An arginine stands out from one of the target's strands, a long, positively charged side chain beside a patch of tyrosine and valine. The target is a VCBS repeat-containing protein from Rhodobacterales, possibly just one domain of it, and a 94-residue minibinder lies against it, mainly through helices 3 and 4.

Target sequence: MRRFALPALMLATTPALADMVGQPLATDLNGDRRAEVFTLQHNGDGSADLSITDTGGRGILAQDIAWIGGPGQEPELGLAPNGSVTLTSKNDSVGRNRWFLTLTIAWRDNAYRVAGYTYTWYDTLDLAAYGVCDINLLTGRGTARIGDAAAQPVTVPRGAPAVTDWKEAAFRLPPACQG

Starting binder: MDEEEILKQLKGMSPEEIAALLPKLIKEAKAESDDPADVIEAASLMMKIILELMKEDDDEAAPKIFHAIHSLIIAYRADEDDSYLTSEDDEEEQ

Modelled complex:
């Protein structure tokens, strides 16, 4: 009777661009015994967005969560031995200042949270300029070391933000973590 | 063993051989202490040694070794800090 073959309008809804960085990661991070899928995507502004989609098709998008330095310097998803998801960005090949930054993502208080912040850096010309910073954002405590100085405790405000609220520029790093 | 002795032992080793030792060295530092700072000290010492051994010429091997050190810091912190655990169920454990 009534046929629906609506033609041209359906073609207009095709997604414009999906620009995946690396490989998706499937793991059960929220503890519901079903894997979520974690995907990094180019956002066109030199950074990556993180998409987390559960088996019901519901998901979240954490915008601008990781820097993209170009080919060979794309961020990467991984797993820590305890099953937390890691998101590592880097500059390992350009200029003097080289670094790795890992956000450790955990499920806490019914949200995906940035629970850890690990930053290592070095200068390719000044061999005394290197450092390590490792912070548990749930407790607000960490350890840092710059060069030959002794490792020192550092503190930040407690309360790991949800991945959707993570803004590195607003995260006040202790001076010992700024390399 | 101090830094000079470690450096003497590592001289002549390839970057790949050095990277293969990293997990053992950092695990030994962790096993001797409950202090997270000792893992950071061990990782930092390894970074210093790699910088001294490779200071002029290895833009391909050095980044891989530093990435491995970075990843080991996270791995040993994850073992120590229950705040990274994915399970929040109180009875879940098999």
């Amino acid at each position: 009777m009534r046929r629906f073959a609506l033609p041209a309008l359906m073609l207009a809804t095709t997604p414009a661009l999906a620009d995946m960085v690396g490989q998706p990661l499937a793991t059960d991070l929220n503890g519901d015994r079903r894997a979520e899928v974690f995907t990094l995507q180019h956002n066109g502004d030199g950074s990556a967005d993180l998409s987390i989609t559960d088996t019901g098709g519901r998901g979240i998008l954490a915008q601008d969560i990781a820097w993209i330095g170009g080919p060979g310097q794309e961020p990467e998803l991984g797993l820590a031995p305890n099953g937390s998801v890691t998101l590592t960005s880097k500059n390992d090949s350009v200029g003097r200042n080289r670094w790795f930054l890992t956000l450790t993502i955990a499920w806490r208080d019914n949200a995906y949270r940035v629970a850890g912040y690990t930053y290592t850096w070095y200068d390719t010309l000044d061999l005394a300029a290197y450092g390590v910073c490792d912070i548990n954002l749930l407790t607000g405590r960490g350890t840092a070391r710059i060069g030959d100085a002794a490792a020192q405790p550092v503190t930040v405000p407690r309360g790991a933000p949800a991945v959707t609220d993570w803004k590195e520029a607003a995260f006040r790093l202790p001076p010992a973590c700024q390399g | 063993m101090d830094e000079e002795e470690i450096l003497k032992q590592l001289k002549g080793m390839s970057p790949e051989e050095i990277a293969a030792l990293l997990p053992k060295l950092i695990k030994e530092a962790k096993a001797e202490s409950d202090d997270p700072a000792d893992v950071i000290e061990a990782a930092s010492l390894m970074m210093k040694i790699i910088l001294e051994l490779m200071k002029e010429d290895d833009d391909e091997a050095a980044p891989k070794i530093f990435h491995a050190i970075h990843s080991l810091i996270i791995a040993y912190r994850a073992d120590e800090d229950d705040s990274y655990l994915t399970s929040e169920d109180d009875e879940e454990e098999q």

All structures and binding changes here are computed, and none is confirmed by measurement. Each candidate mutates the incumbent, the best binder so far, and is compared with it.

The first candidate is p.Pro63Met+p.Ile73Asp+p.Ala75Val+p.Asp89Tyr. In helix 4, Pro63, Ile73 and Ala75 touch target Asp92, Asp134 and Pro81 respectively; loop residue Asp89 has no steady partner. The set is predicted to weaken binding greatly. No reliable pose emerges. Repulsion between the new Asp73 and target Asp134 is one possible cause.

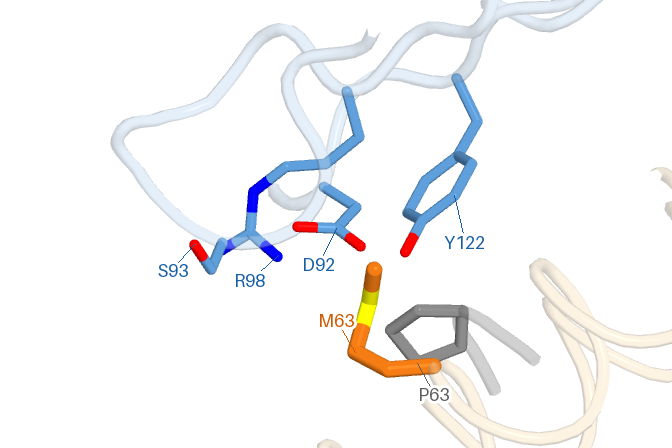
The p.Pro63Met site with target Asp92, Ser93, Arg98 and Tyr122; close-ups show old side chains gray, new ones orange and target residues blue. Each close-up shows one of several predicted models, with close polar atoms joined by dashes; the description keeps to bonds found in a majority of the models.

In helix 3, p.Ile40Phe replaces a side chain resting on target Val132 and Thr143. The variant is predicted to be affinity-lowering. Phenylalanine keeps both contacts and adds target Ala144 and Ala151, but a flat ring may fit less well than a compact, branched chain.

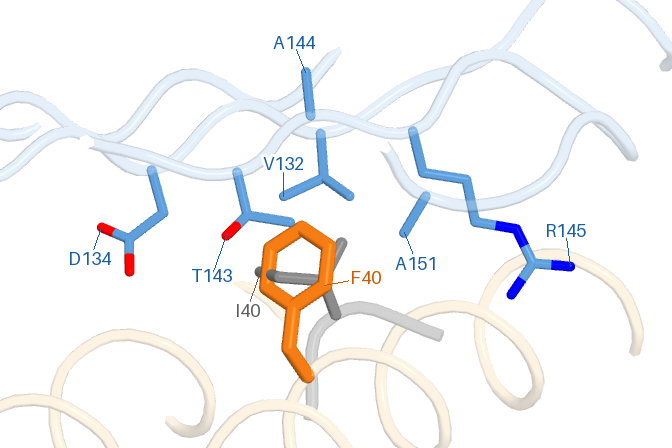
Mutation p.Ile40Phe with target Val132, Thr143, Ala144 and Ala151.

Mutation p.Lys48Leu removes a helix 3 lysine that lies against target Tyr130 and forms a salt bridge with target Asp148. In the model, it performs worse than the incumbent. Leucine still meets the tyrosine, but has no charge to offer the aspartate, which likely explains the loss.

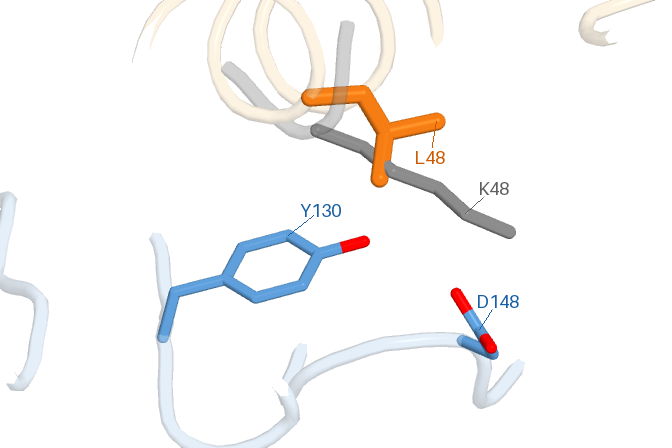
Mutation p.Lys48Leu with target Tyr130 and Asp148.

With p.Ile73His, the residue against target Asp134 changes alone. If this mutation were made, binding would probably be compromised. Histidine reaches target Val132 too, while binder Ile40 loses its contacts, suggesting that the ring displaces helix 3.

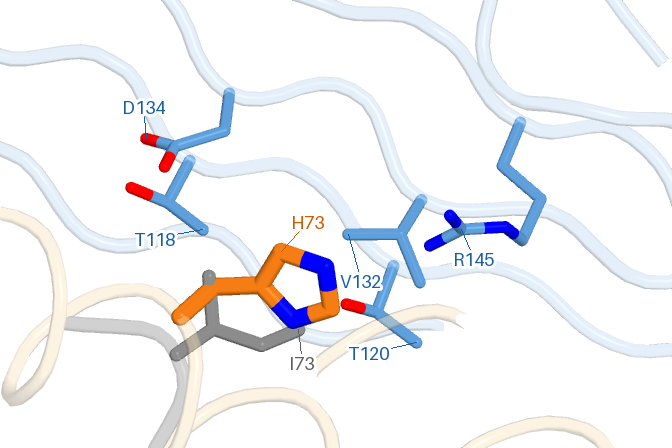
Mutation p.Ile73His with target Val132 and Asp134.

Next is p.Leu51Ala+p.Asp81Glu+p.Ser83Asn+p.Leu85Tyr. Leu51 in helix 3 nestles among target Tyr122, Leu127 and Tyr130; Asp81 and Ser83 graze target Asn136, and Leu85 meets target Asn82. The combination is expected to weaken binding. Asn83 hydrogen-bonds to target Asn82 and Tyr85 finds target Ser84, but Ala51 loses both tyrosines, plausibly leaving a hydrophobic pocket underfilled.

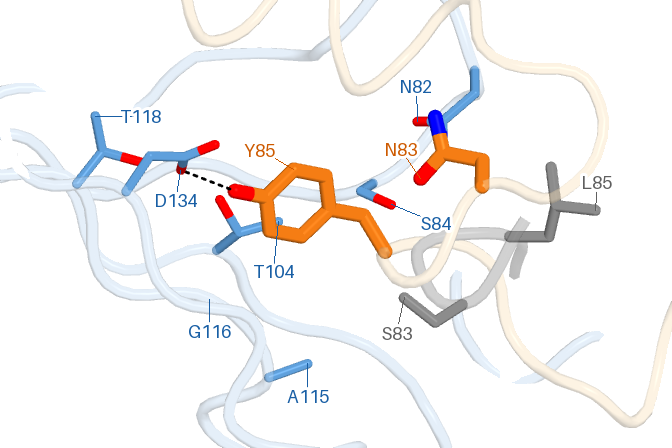
Mutations p.Leu85Tyr and p.Ser83Asn with target Asn82 and Ser84, the old binder overlaid on the new pose.

Mutation p.Glu41Ser shortens a helix 3 residue that pairs with target Arg145 and hydrogen-bonds to the backbone of target Ala151. The variant is predicted to be affinity-preserving, and the incumbent stays. Both links vanish, but the binder's backbone now bonds to the arginine, perhaps compensating.

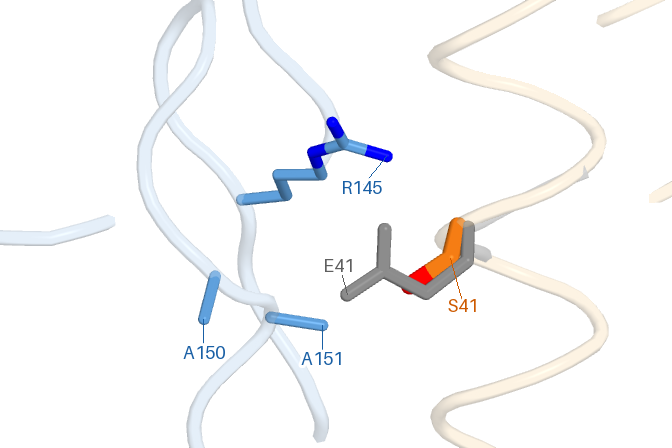
Mutation p.Glu41Ser with target Arg145 and Ala151.

Candidate p.Ile40Tyr+p.Glu41Tyr+p.Leu45Ile+p.Pro63Ser alters the residues facing target Val132, Thr143, Arg145 and Asp92. Its computed performance falls below the incumbent's. Tyr40 keeps its partners and Ser63 bonds to target Asp92, but Tyr41 only brushes the arginine, and binder Lys48 and Leu51 leave target Tyr130. The two rings may unseat helix 3.

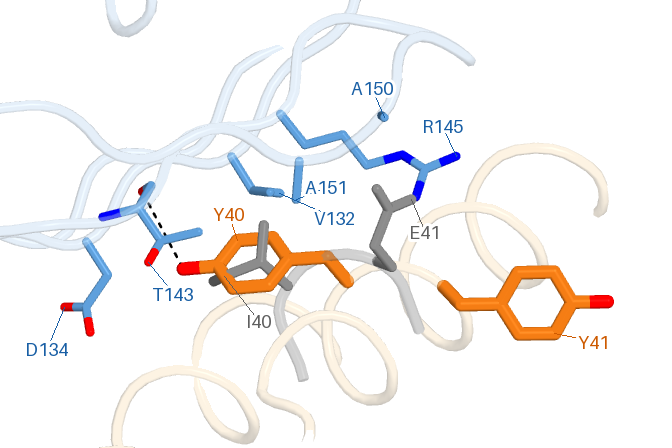
Mutations p.Ile40Tyr and p.Glu41Tyr with target Val132, Thr143 and Arg145.

In p.Lys48Glu+p.Leu51Tyr+p.His67Phe+p.Leu85Arg, the old residues touch target Asp148, the tyrosine pocket, Phe100 and Asn82 respectively. Binding would probably be severely compromised. Tyr51 and Phe67 retain the old contacts, but Glu48 puts a negative charge beside target Asp148. That repulsion is a likely contributor.

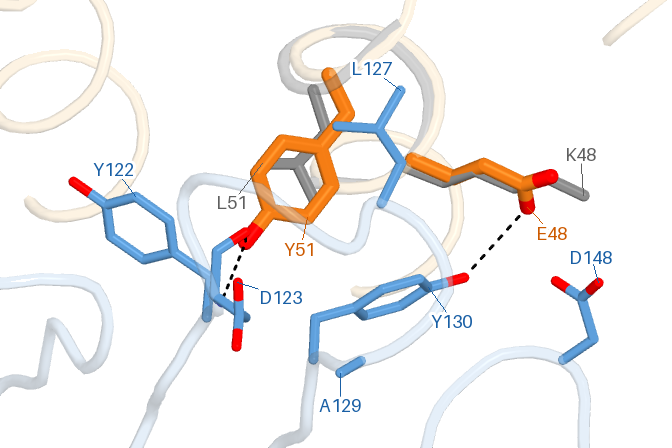
Mutations p.Leu51Tyr and p.Lys48Glu with target Tyr122, Leu127, Tyr130 and Asp148.

Now consider p.Pro36Tyr+p.Leu45Trp+p.Ile74His+p.Tyr84His. Pro36 and Leu45 skim the target, Ile74 in helix 4 covers target Thr102 and Thr118, and loop residue Tyr84 contacts target Thr104, Ala115 and Gly116. The prediction is much weaker binding. The pose shifts and His84 loses contact. New hydrogen bonds from Tyr36 and His74, to target Asp134 and Thr118, apparently cannot compensate.

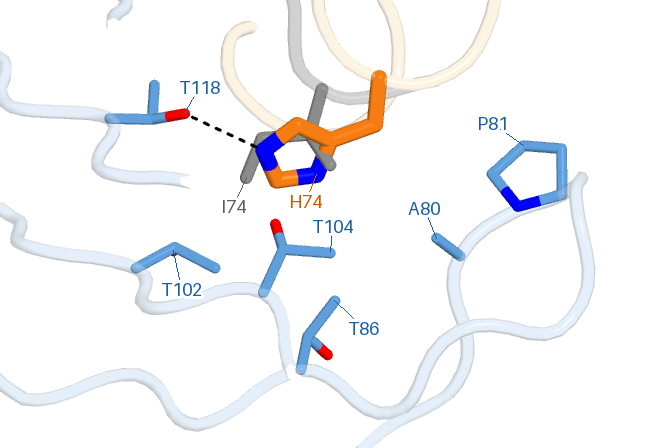
Mutation p.Ile74His with target Thr102 and Thr118.

Mutation p.Ser44Gly removes a helix 3 side chain pressed against target Arg145. The variant is predicted to be affinity-enhancing and becomes the incumbent. Glycine itself makes only glancing contacts, but binder Ile40 reaches target Ala144 and the backbone of binder Glu41 bonds to the arginine. Although glycine usually destabilizes helices, here it may let this one settle closer.

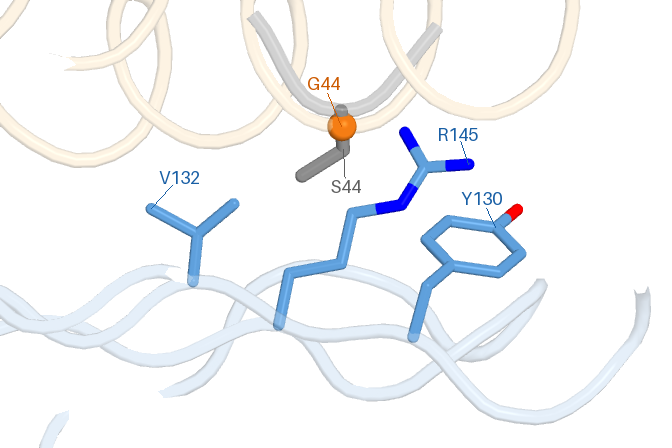
Mutation p.Ser44Gly with target Tyr130, Val132 and Arg145.

On that background comes p.Ala37Ser+p.Met47His+p.Pro63Leu+p.Asp90Tyr. Met47 in helix 3 leans on target Tyr130 and Pro63 on target Asp92; the others make marginal contact. The modelled variant performs far worse than the incumbent. His47 keeps the tyrosine and Leu63 adds target Phe100, but binder Lys48 loses its packing. A polar ring may suit this hydrophobic patch poorly.

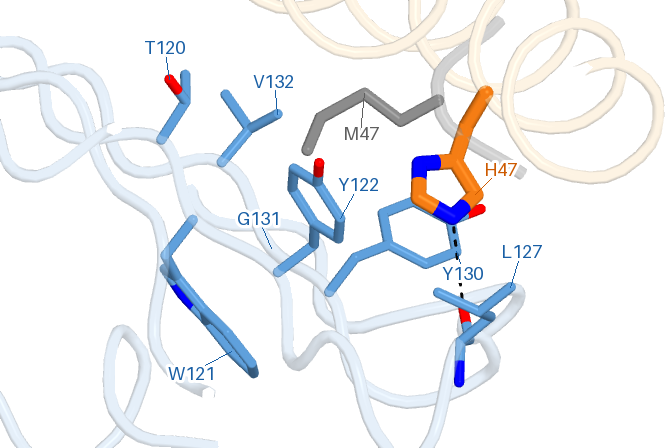
Mutation p.Met47His with target Tyr122, Tyr130 and Val132.

Candidate p.Ala37Trp+p.Lys48His+p.His67Val+p.His70Gly changes a peripheral alanine, the partners of target Asp148 and Phe100, and His70 in helix 4, which spans five target residues and hydrogen-bonds to target Thr102 and Thr120. Binding would probably suffer badly. Gly70 gives up nearly all of this and His48 drops the salt bridge; either loss could outweigh Trp37's added contacts.

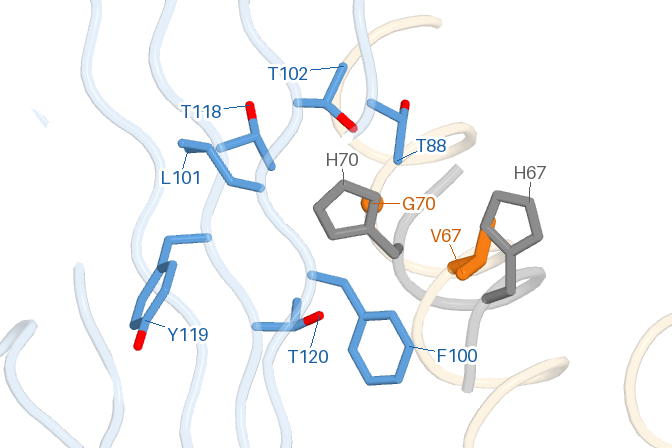
Mutations p.His70Gly and p.His67Val with target Phe100, Thr102, Thr118 and Thr120.

Mutation p.Phe66Trp enlarges a helix 4 ring lying on target Tyr122. It is predicted to weaken binding. Tryptophan touches six target residues and bonds to target Thr120, yet binder Asp59 and Pro63 lose their partners. Its bulk may crowd out neighboring interactions.

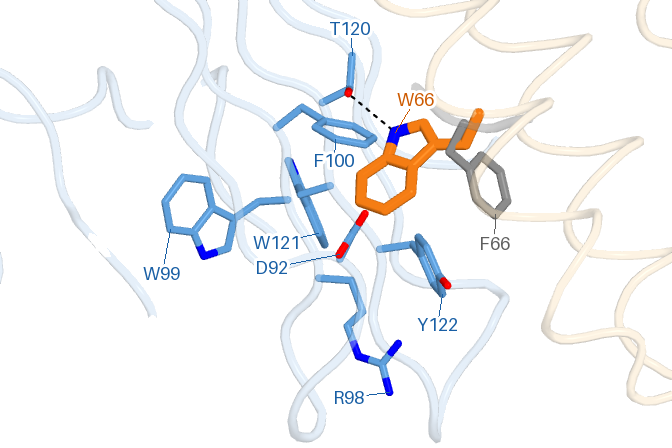
Mutation p.Phe66Trp with target Asp92, Arg98, Thr120 and Tyr122.

Candidate p.Ala37Leu+p.Ala43Met+p.Gly44Ser+p.Lys48Phe enlarges three small helix 3 residues that lightly touch the target and replaces the partner of target Asp148. It is computed to be strongly affinity-lowering. Leu37 gains contacts around target Pro153, but Ser44 again abuts target Arg145 and the salt bridge at position 48 disappears. Both changes proved unfavorable in single-mutation comparisons, so both probably contribute.

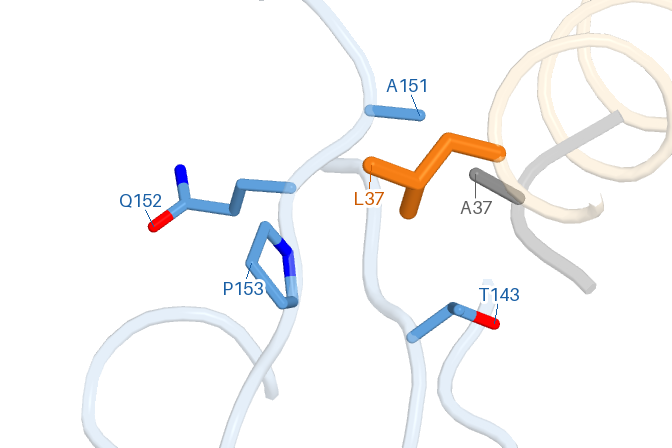
Mutation p.Ala37Leu with target Thr143, Ala151, Gln152 and Pro153.

Mutation p.Asp59Glu lengthens a loop residue paired with target Arg98. Its predicted performance is on par with the incumbent, which is retained. Glutamate finds no steady partner, suggesting that this salt bridge contributes little.

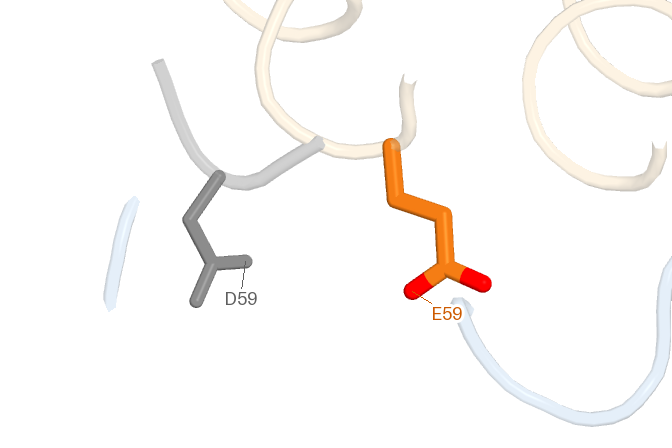
Mutation p.Asp59Glu, the old binder overlaid on the new pose, with no target residue near enough to draw.

In p.Lys30Ala+p.Met54Arg+p.Asp79Glu+p.Asp81Leu, only Asp81, in helix 4, starts with any contact, grazing target Asn82. Binding would probably be improved, and this becomes the incumbent. Leu81 settles on target Thr104, Ala115 and Leu138, while Arg54 in helix 3 bonds to the backbone of target Thr124. Ala30 and Glu79 stay clear of the target. Covering a hydrophobic patch and adding a hydrogen bond could both help, but their shares are unresolved.

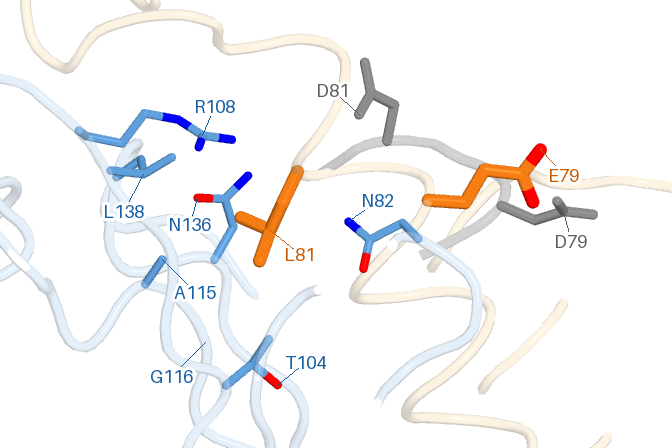
Mutations p.Asp81Leu and p.Asp79Glu with target Thr104, Ala115 and Leu138.

Mutation p.Tyr84Glu replaces a loop residue that now rests on target Leu138 and Thr139 and bonds through its backbone to target Arg108. It is predicted to have essentially no effect on binding, and is not kept. Glutamate loses those contacts, so the tyrosine seems dispensable on this background.

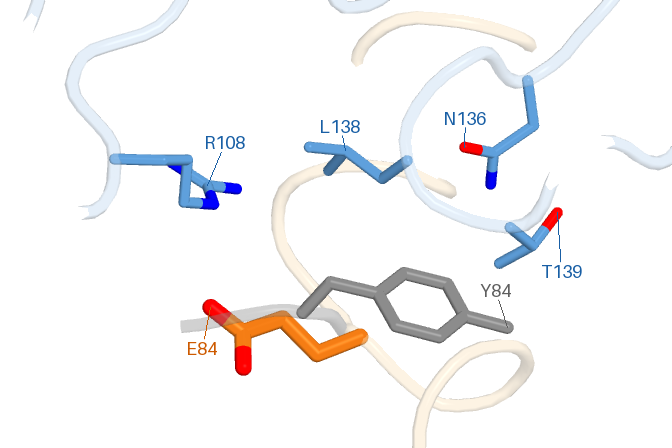
Mutation p.Tyr84Glu with target Arg108, Leu138 and Thr139.

The best design overall is p.Lys30Ala+p.Ser44Gly+p.Met54Arg+p.Asp79Glu+p.Asp81Leu, predicted with a confident interface to bind far better than the starting binder.

Final binder: MDEEEILKQLKGMSPEEIAALLPKLIKEAAAESDDPADVIEAAGLMMKIILELRKEDDDEAAPKIFHAIHSLIIAYRAEELDSYLTSEDDEEEQ

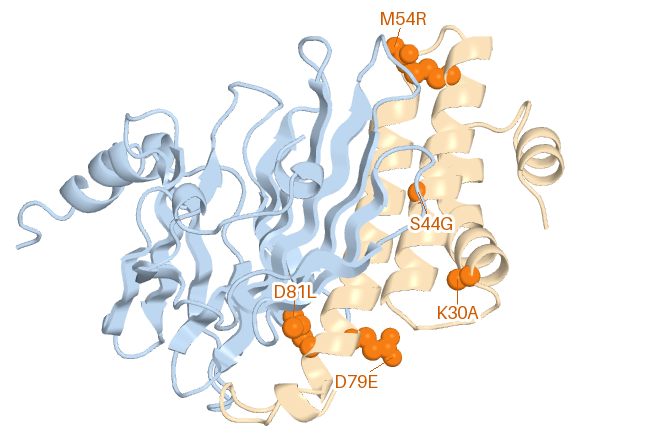
The final complex, target pale blue and binder pale orange, with side chains that differ from the start as orange spheres.

For this target, the predictions favor a closely fitting helix 3: isoleucine at binder position 40, glycine at 44 beside target Arg145, and lysine at 48 for target Asp148. In helix 4, they favor phenylalanine over tryptophan at 66 and isoleucine over histidine at 73. Evidence from combined mutations, which is less direct, supports hydrophobic Met47 and Leu51 against the target's tyrosines, His70 and Ile74 on its threonines, and Arg54 and Leu81 extending the interface. Binder Arg77, paired with target Asp134, remains untested, while positions 41, 59 and 84 tolerate some change. The predictions disfavor larger rings at 40 and 66, losing the positive charge at 48, and placing acids beside the target's aspartates.